# Nanobody design against a helix-turn-helix DNA binding domain protein

Target sequence: MMNDILKEIMTELDKLWNAEIDKAESTCDAGTFEVSRNHSSRAHGIHLAEQIVRTAFFKRGYVVSDE

Starting nanobody, numbered sequentially rather than by an antibody scheme: QVQLQESGGGLVQAGGSLRLSCAASERTYSIATMGWFRQGPGKEREFAAAIMLIFGTTYYADSVKGRFTISRDNDKNTVYLQMNSLKPDDTAVYYCAASQYLIEDGELTEKMVNYWGQGTQVTVSS

Folding the sequences together gives this model.
């Protein structure tokens, strides 16, 4: 089902985003700002991917139910 | 829930300028696009301007191109609409809008809007 596929994609992207945010925070605390910035940039890219996926499904009549 | 608060409306003479602001209640990348719609007396609400927050790309209705400029602040939590060379036809209630969708067809449509502000009145006297 397309809704199930959308939900799976969004769930996996959320997992990747959380992992990058956790790494950004832990490496910033360790004083490695360049590595932390790289993880933050990846997290921004994951959010862009989410926007692209949401938009593509919206154009086909599908929406993700958010809280 | 994202809540949108507009400010900056008022009364201005034709040829004058106003700047509208819209603050979102939280910084979140779930919002892809912010923009402005307007509804003049006896008219349908219409798209005026939008900006995609990550890219900074801007879009304008033909009726406002060259006169209105949409921008965002650095934290992407507030957008602004600078309105110059105002005409009586610009009289309307201006609504801030936020969307979790990217613009692919040159404008933000009402169906794309997830959150609306309450509106701010702009009146341009002749």
């Amino acid at each position: 089902m397309m809704n199930d596929i959308l939900k799976e994609i969004m769930t996996e992207l959320d997992k990747l985003w959380n992992a990058e945010i956790d790494k950004a925070e832990s490496t910033c605390d360790a004083g490695t700002f360049e590595v932390s910035r790289n993880h933050s940039s990846r997290a921004h890219g994951i959010h862009l991917a989410e926007q692209i996926v949401r938009t593509a499904f919206f154009k086909r009549g599908y929406v993700v139910s958010d809280e | 829930q994202v809540q949108l608060q507009e400010s900056g409306g008022g009364l201005v003479q034709a040829g004058g300028s106003l700047r509208l602001s819209c603050a979102a209640s939280e910084r979140t990348y779930s919002i892809a696009t912010m923009g402005w719609f307007r509804q003049g007396p006896g008219k349908e609400r219409e798209f005026a301007a939008a900006i995609m927050l990550i890219f900074g790309t801007t879009y304008y209705a033909d009726s406002v191109k060259g006169r209105f400029t949409i921008s965002r602040d650095n934290d992407k939590n507030t957008v602004y609409l600078q309105m110059n060379s105002l005409k009586p036809d610009d009289t309307a209630v201006y609504y801030c809008a936020a969307s979790q969708y990217l613009i692919e067809d040159g404008e933000l449509t009402e169906k794309m809007v997830n959150y609306w502000g309450q509106g701010t009145q702009v009146t341009v006297s002749s």

All structures here are computed, and the effect of each sequence change is inferred from the modelled interface, not measured.

## Round 1: Y29L, Q100W, L102N

In the binder's CDR1, Y29 rests against target H44 and H47. In CDR3, Q100 touches target R54, while L102 contacts target Q51 and I52 and hydrogen-bonds through its backbone to T55. Replacing all three is predicted to be damaging, so the starting nanobody remains the working design. The variant has no reliable placement on the target. Losing the nonpolar side chain at 102 may contribute.

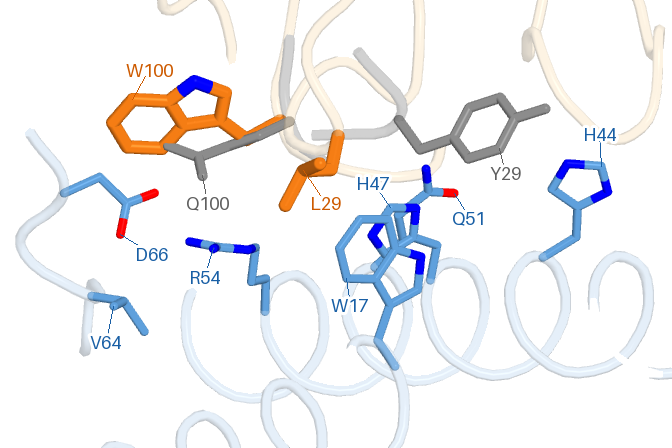
Y29L and Q100W overlaid on the earlier pose near target H44, H47 and R54, with old side chains gray, new ones orange and target residues blue. Here and below, any dashes link polar atoms that lie close in one sampled model; some don't hold up in repeat predictions, and the text doesn't count them.

## Round 2: Y29W, Y101L

Binder Y29 contacts the two target histidines, and Y101 in CDR3 lies against target R54 and F58. The pair is predicted to be tolerated, with no clear gain, and is not kept. W29 retains both histidines and adds a backbone hydrogen bond to target Q51. L101 touches target R54, T55 and F58, suggesting that this patch does not need an aromatic ring.

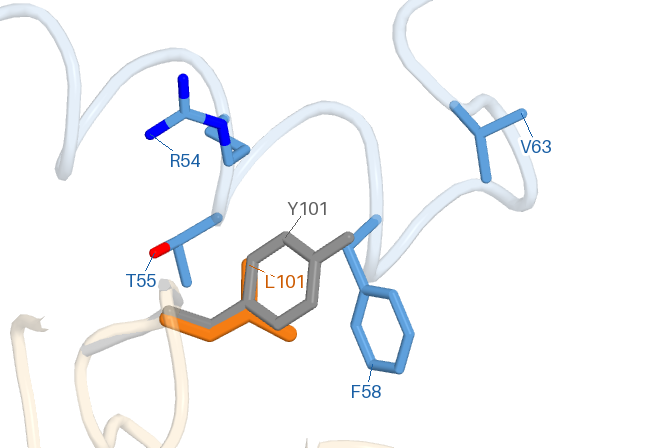
Y101L with target R54, T55 and F58.

## Round 3: T28G, S30N, Y101F

Binder T28 and S30, both in CDR1, make no lasting target contact, while Y101 sits on target R54 and F58. This set is predicted to be advantageous and becomes the working design.

N30 lies against target H47 and Q51 and hydrogen-bonds to E50, Q51 and the H47 backbone. F101 adds target V64, G28 grazes target W17 and H47, and binder Y29 loses its H47 contact. The asparagine amide, which both donates and accepts hydrogen bonds, plausibly suits this polar stretch of helix, though its share of the gain is not isolated.

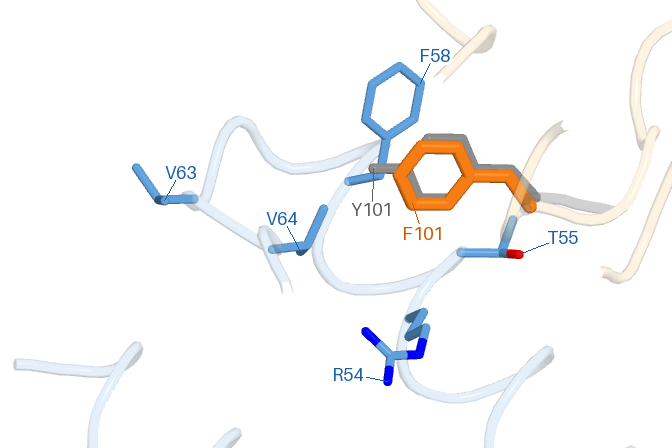
Y101F with target R54, F58 and V64.

## Round 4: I31L, Q100L

In CDR1, I31 only brushes target Q51. Binder Q100 contacts target R54 and, in the working design, hydrogen-bonds to D66. The two leucines are predicted to be advantageous, and both are carried forward.

L31 makes a backbone hydrogen bond to target Q51, and L100 lies across target R54, S65 and D66. Binder Y115 now hydrogen-bonds to D66, while binder E104 loses contact with target T55. Leucine may cover the aliphatic part of the arginine while leaving the aspartate to another partner.

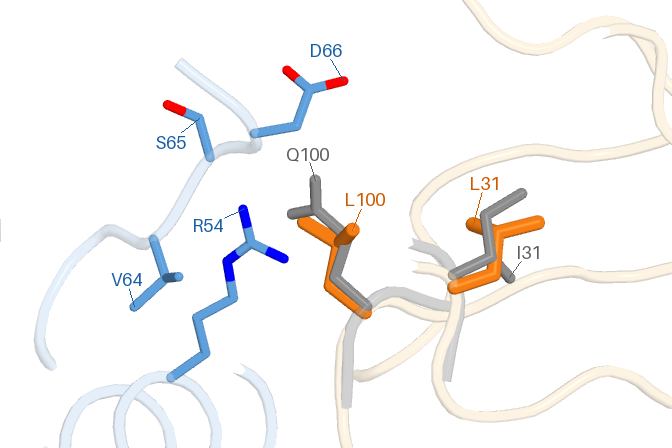
Q100L and I31L with target R54, V64, S65 and D66.

## Round 5: F55I, L102Y

F55 in CDR2 rests on target L48, and binder L102 contacts target Q51, I52 and T55. The prediction for this pair is damaging, and neither is kept.

I55 still touches L48. Y102 keeps the backbone bond and lies against target L48, Q51 and T55, but misses I52. Binder I54 and E104 gain packing with target H47 and K59, respectively. Losing I52 or shrinking the side chain on L48 could outweigh these additions.

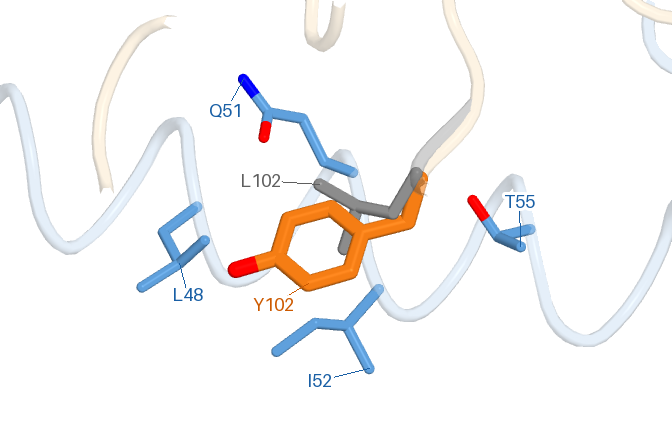
L102Y with target L48, Q51, I52 and T55.

## Round 6: N30A, Y115R

Binder N30 hydrogen-bonds to target H47, E50 and Q51, and Y115 in CDR3 to target D66. Together the substitutions are predicted to be damaging and are dropped. R115 forms a salt bridge with D66, but A30 only skims target H47, Q51 and R54. A methyl group cannot replace the amide's hydrogen bonds, which is the likelier source of the loss.

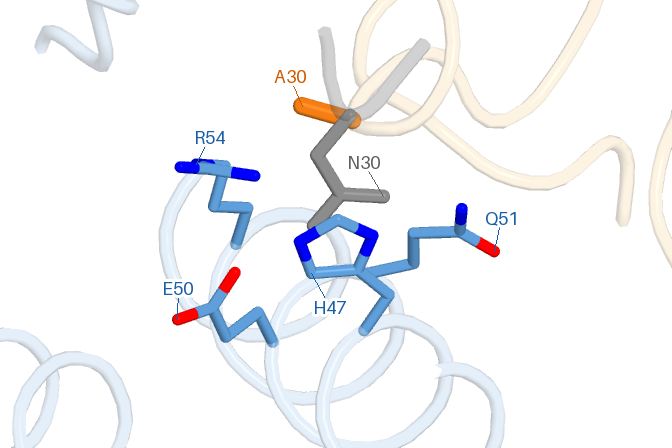
N30A with target H47, E50, Q51 and R54.

## Round 7: Y29F, F101L

In the working design, binder Y29 now touches and hydrogen-bonds to target D66, and F101 covers target R54, T55, F58 and V64. This variant is predicted to be severely damaging and is set aside.

The nanobody docks differently, with F29 on target W17 and H47 and L101 on target L6, K7 and M10. Because leucine at 101 held the usual site in round 2, suspicion falls on the missing tyrosine hydroxyl, although the surrounding sequence has also changed since then.

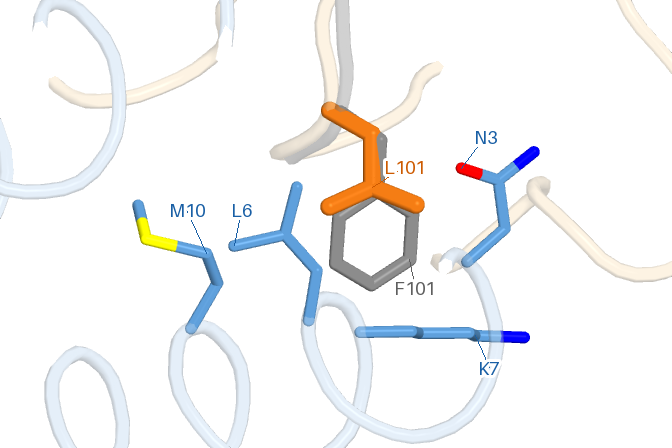
F101L with target N3, L6, K7 and M10, the earlier binder overlaid on the variant's pose.

## Round 8: L102D, E104Y, N114Y

All three sit in CDR3: L102 contacts target Q51, I52 and T55, E104 forms a salt bridge with target K59, and N114 grazes target V64. The combination is predicted to be highly damaging and is discarded. No dependable pose emerges. Placing a carboxylate beside I52 and removing the charge partner of K59 could each be costly.

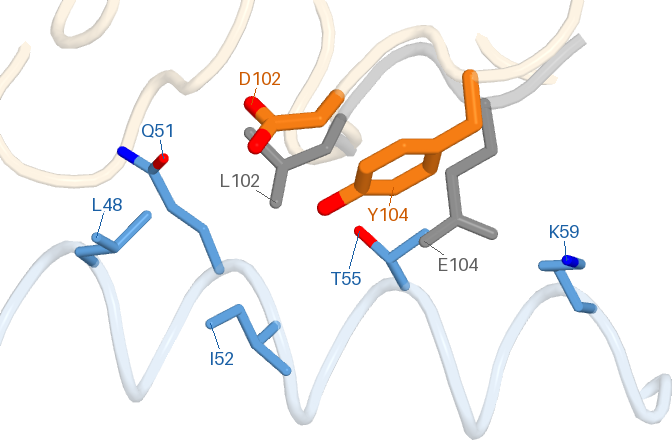
L102D and E104Y overlaid on the earlier pose near target Q51, I52, T55 and K59.

## Round 9: N30A, F55R

Binder N30 supplies hydrogen bonds to target H47, E50 and Q51, while F55 covers target L48. Changing both is predicted to be very damaging, so the working design stands. The complex cannot be modelled with confidence. N30A still allowed a pose in round 6, which suggests that a charged arginine facing nonpolar L48 adds to the harm.

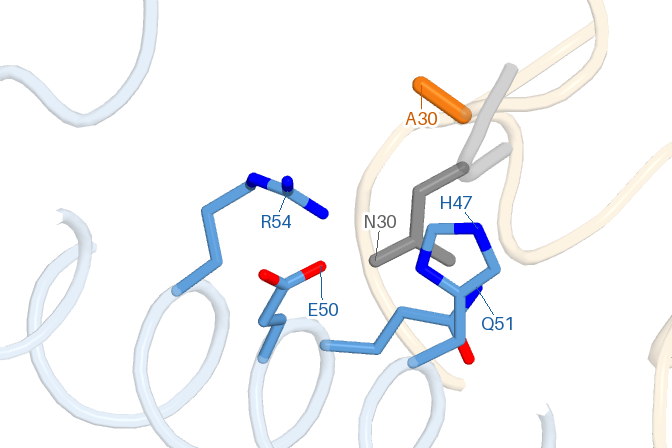
N30A with target H47, E50, Q51 and R54.

## Round 10: Y29N, A32L, N114V

Binder Y29 hydrogen-bonds to target D66, A32 in CDR1 sits against target Q51, and N114 lightly touches target V64. The substitutions are predicted to be severely damaging, and none is kept. The binder's position becomes uncertain. Asparagine may be too short to reach D66, and leucine may crowd Q51.

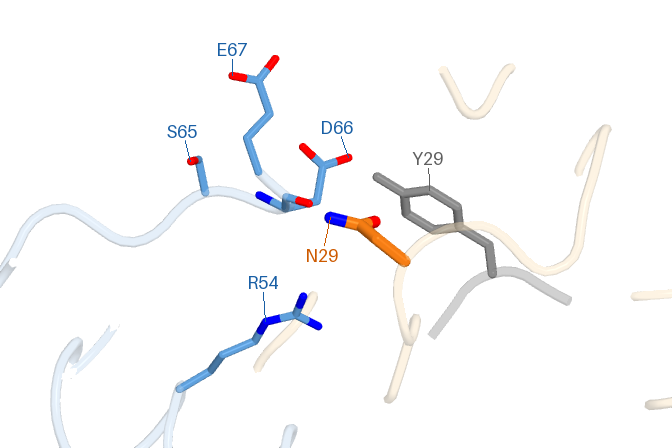
Y29N overlaid on the earlier pose near target R54, S65, D66 and E67.

## Round 11: A32S, K111Y

Binder A32 contacts target Q51, and K111 in CDR3 has only a glancing contact with target F58. This pair, predicted to be highly damaging, is dropped. No convincing pose is found. The old contacts do not explain so large an effect, since serine adds only a hydroxyl and K111 is peripheral.

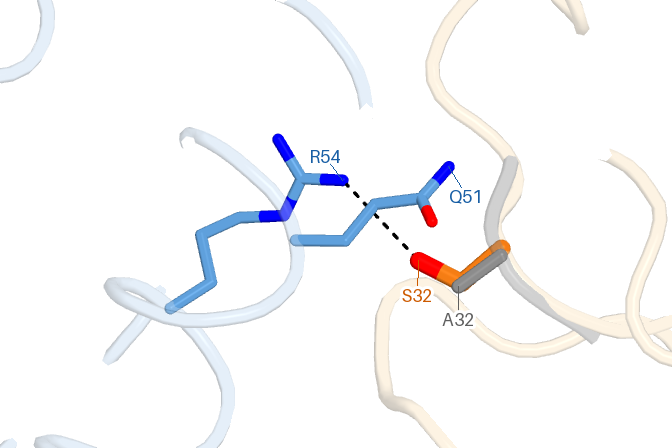
A32S with target Q51 and R54.

## Round 12: F101Y, L102A

Binder F101 spans target R54, T55, F58 and V64, and neighboring L102 contacts target Q51, I52 and T55. The outcome is predicted to be damaging, and the working design is unchanged.

Y101 touches only R54 and F58, and A102 keeps only the backbone bond to T55. Binder L100 loses target S65 and D66, and binder Y115 loses its D66 bond. Binder N30 and E104 gain packing with target Q51 and T55, respectively, but reduced nonpolar coverage of the helix probably matters more.

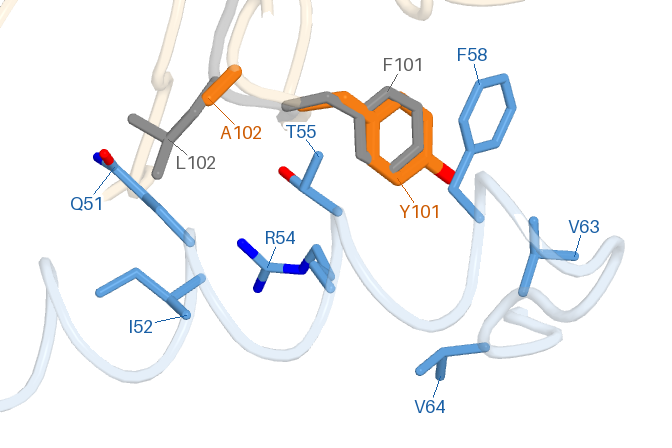
F101Y and L102A with target Q51, I52, R54, T55, F58 and V64.

## Round 13: A32P, Y115L

Binder A32 lies against target Q51, and Y115 hydrogen-bonds to target D66. Their replacement is predicted to be very damaging and is not adopted. The variant lacks a trustworthy pose. Proline may distort CDR1, and leucine has no polar group to offer D66.

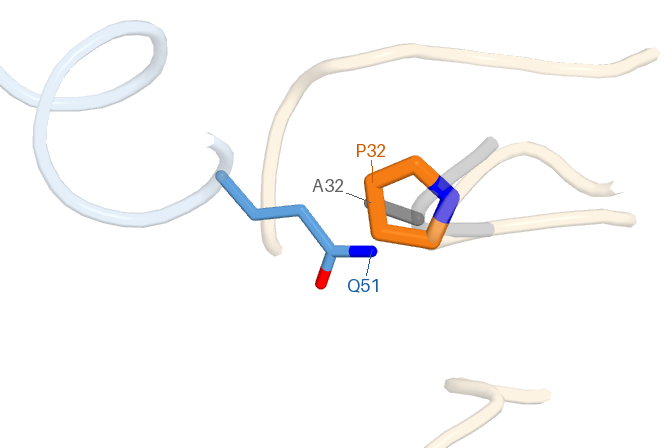
A32P overlaid on the earlier pose near target Q51.

## Round 14: I54K, L102S

I54 in CDR2 touches target L48, while binder L102 covers target Q51 and I52 and bonds to T55. The prediction is severely damaging, so both original residues stay. The nanobody has no well-defined placement. Each substitution puts a polar group against a nonpolar target side chain, a likely mismatch.

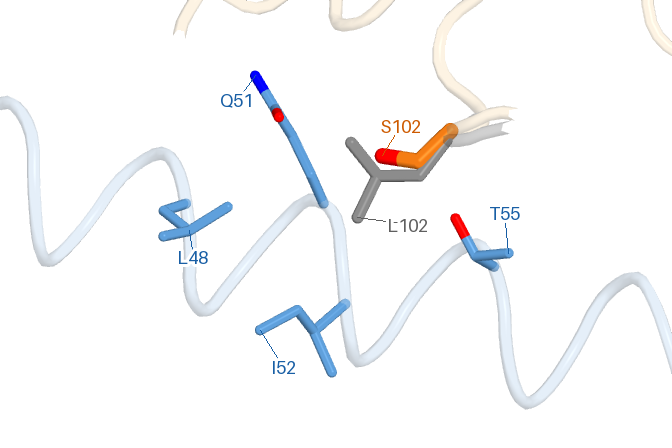
L102S overlaid on the earlier pose near target L48, Q51, I52 and T55.

## Round 15: I54P, F55L, L102K

Binder I54 and F55 share target L48, and L102 sits on target Q51, I52 and T55. This set is predicted to be highly damaging and is discarded. The docking is unresolved. Proline could reshape CDR2, and lysine brings a charge close to target I52, but the effects cannot be separated.

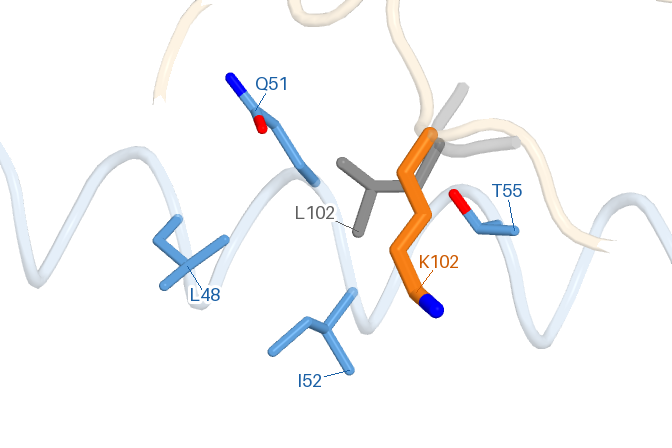
L102K overlaid on the earlier pose near target L48, Q51, I52 and T55.

## Round 16: N30Y, A32N, L100W

Binder N30 bonds to target H47, E50 and Q51, A32 touches target Q51, and L100 lies along target R54, S65 and D66. Enlarging all three is predicted to be very damaging, and the variant is dropped. No credible pose remains. Crowding against the target helix is a possible cause, along with loss of the N30 amide.

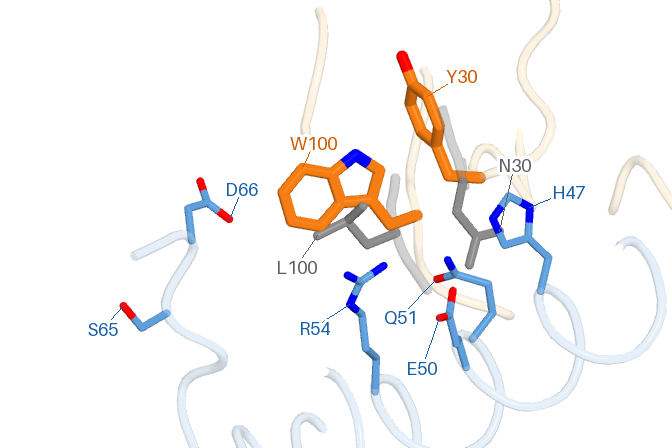
L100W and N30Y with target H47, E50, Q51, R54, S65 and D66.

## Round 17: F101V, L102M, Y115R

Binder F101 covers target R54, T55, F58 and V64, L102 contacts target Q51, I52 and T55, and Y115 hydrogen-bonds to target D66. These substitutions are predicted to be advantageous, and all three enter the working design.

V101 keeps all of the phenylalanine's partners. M102 retains Q51, I52 and the backbone bond while adding packing against T55, and R115 forms a salt bridge with D66. Binder E104 gains packing with target T55 and K59, and binder N114 hydrogen-bonds to the target V64 backbone. Flexible methionine beside compact valine may let CDR3 settle closer. The salt bridge may also help, though it did not offset N30A in round 6.

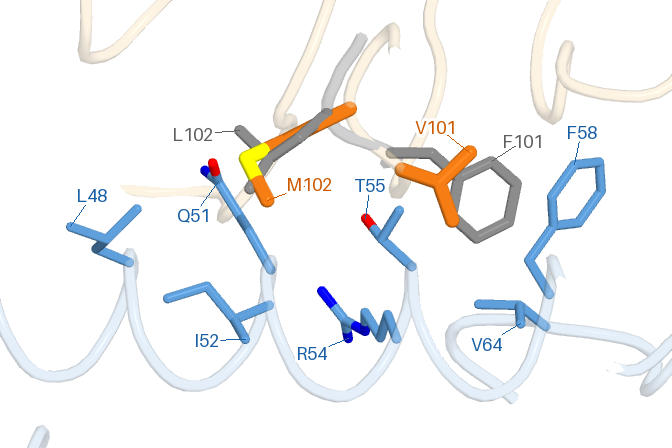
F101V and L102M with target Q51, I52, R54, T55, F58 and V64.

## Round 18: N30R, M102F, L108M

Binder N30 bonds to target H47, E50 and Q51, and now through its backbone to R54. Binder M102 covers target Q51, I52 and T55, while L108 in CDR3 has no consistent contact. The set is predicted to be damaging and is not kept.

R30 forms a salt bridge with target D14 and a backbone bond to Q51, but loses H47 and E50 and approaches the like charge of R54. Binder Y29 loses target D66. F102 keeps the methionine's contacts and adds target L48, and M108 stays clear of the target, so the arginine is the likeliest cause.

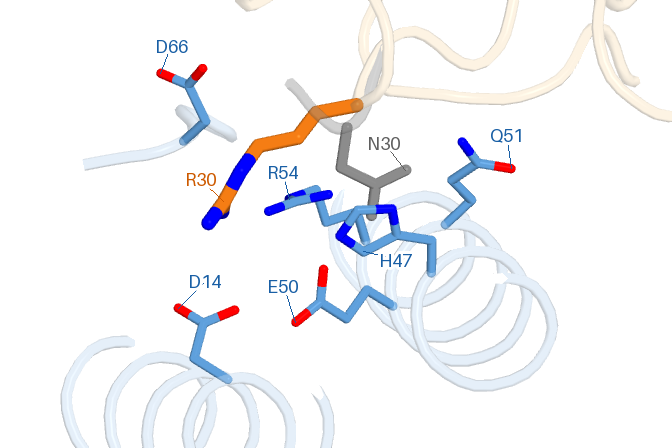
N30R with target D14, H47, E50, Q51 and R54.

## The final design

The best design overall comes from round 17 and carries T28G, S30N, I31L, Q100L, Y101V, L102M and Y115R. It is predicted to be highly advantageous relative to the start, although its modelled interface is only moderately confident.

Final sequence: QVQLQESGGGLVQAGGSLRLSCAASERGYNLATMGWFRQGPGKEREFAAAIMLIFGTTYYADSVKGRFTISRDNDKNTVYLQMNSLKPDDTAVYYCAASLVMIEDGELTEKMVNRWGQGTQVTVSS

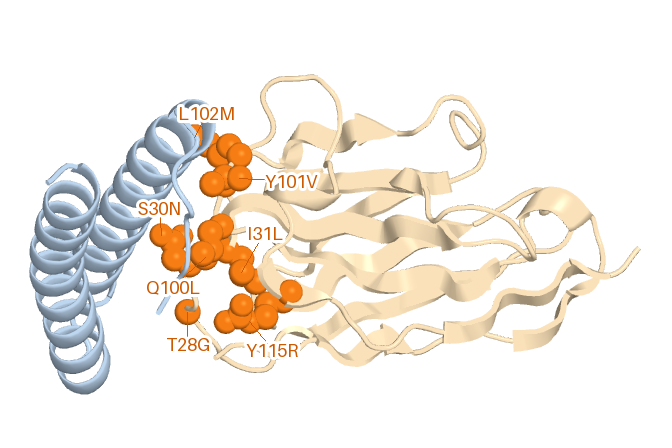
The final complex, with the target pale blue, the binder pale orange and side chains that differ from the start as orange spheres.

## What this target wants from a binder

Every round combines substitutions, so preferences at single positions are inferences. The predictions favor nonpolar coverage of the target helix from L48 to F58. Binder I54 and F55 cover target L48, leucine at 100 and valine or phenylalanine at 101 lie around target R54, and methionine or leucine at 102 reaches target I52 while its backbone bonds to T55. Binder M112 adds contact with target F58.

Around this core, the predictions favor matched polar partners: asparagine at 30 for target H47, E50 and Q51, glutamate at 104 for target K59, and tyrosine at 29 with arginine or tyrosine at 115 for target D66. Alanine at 32, beside target Q51, is best left alone, since every variant changing it loses a reliable pose.

The predictions disfavor charged residues at binder positions 54, 55 and 102, and small, polar or aromatic replacements at 102. Tryptophan at 100, proline at 32 or 54, and any replacement of N30 also appear only in variants predicted to be damaging.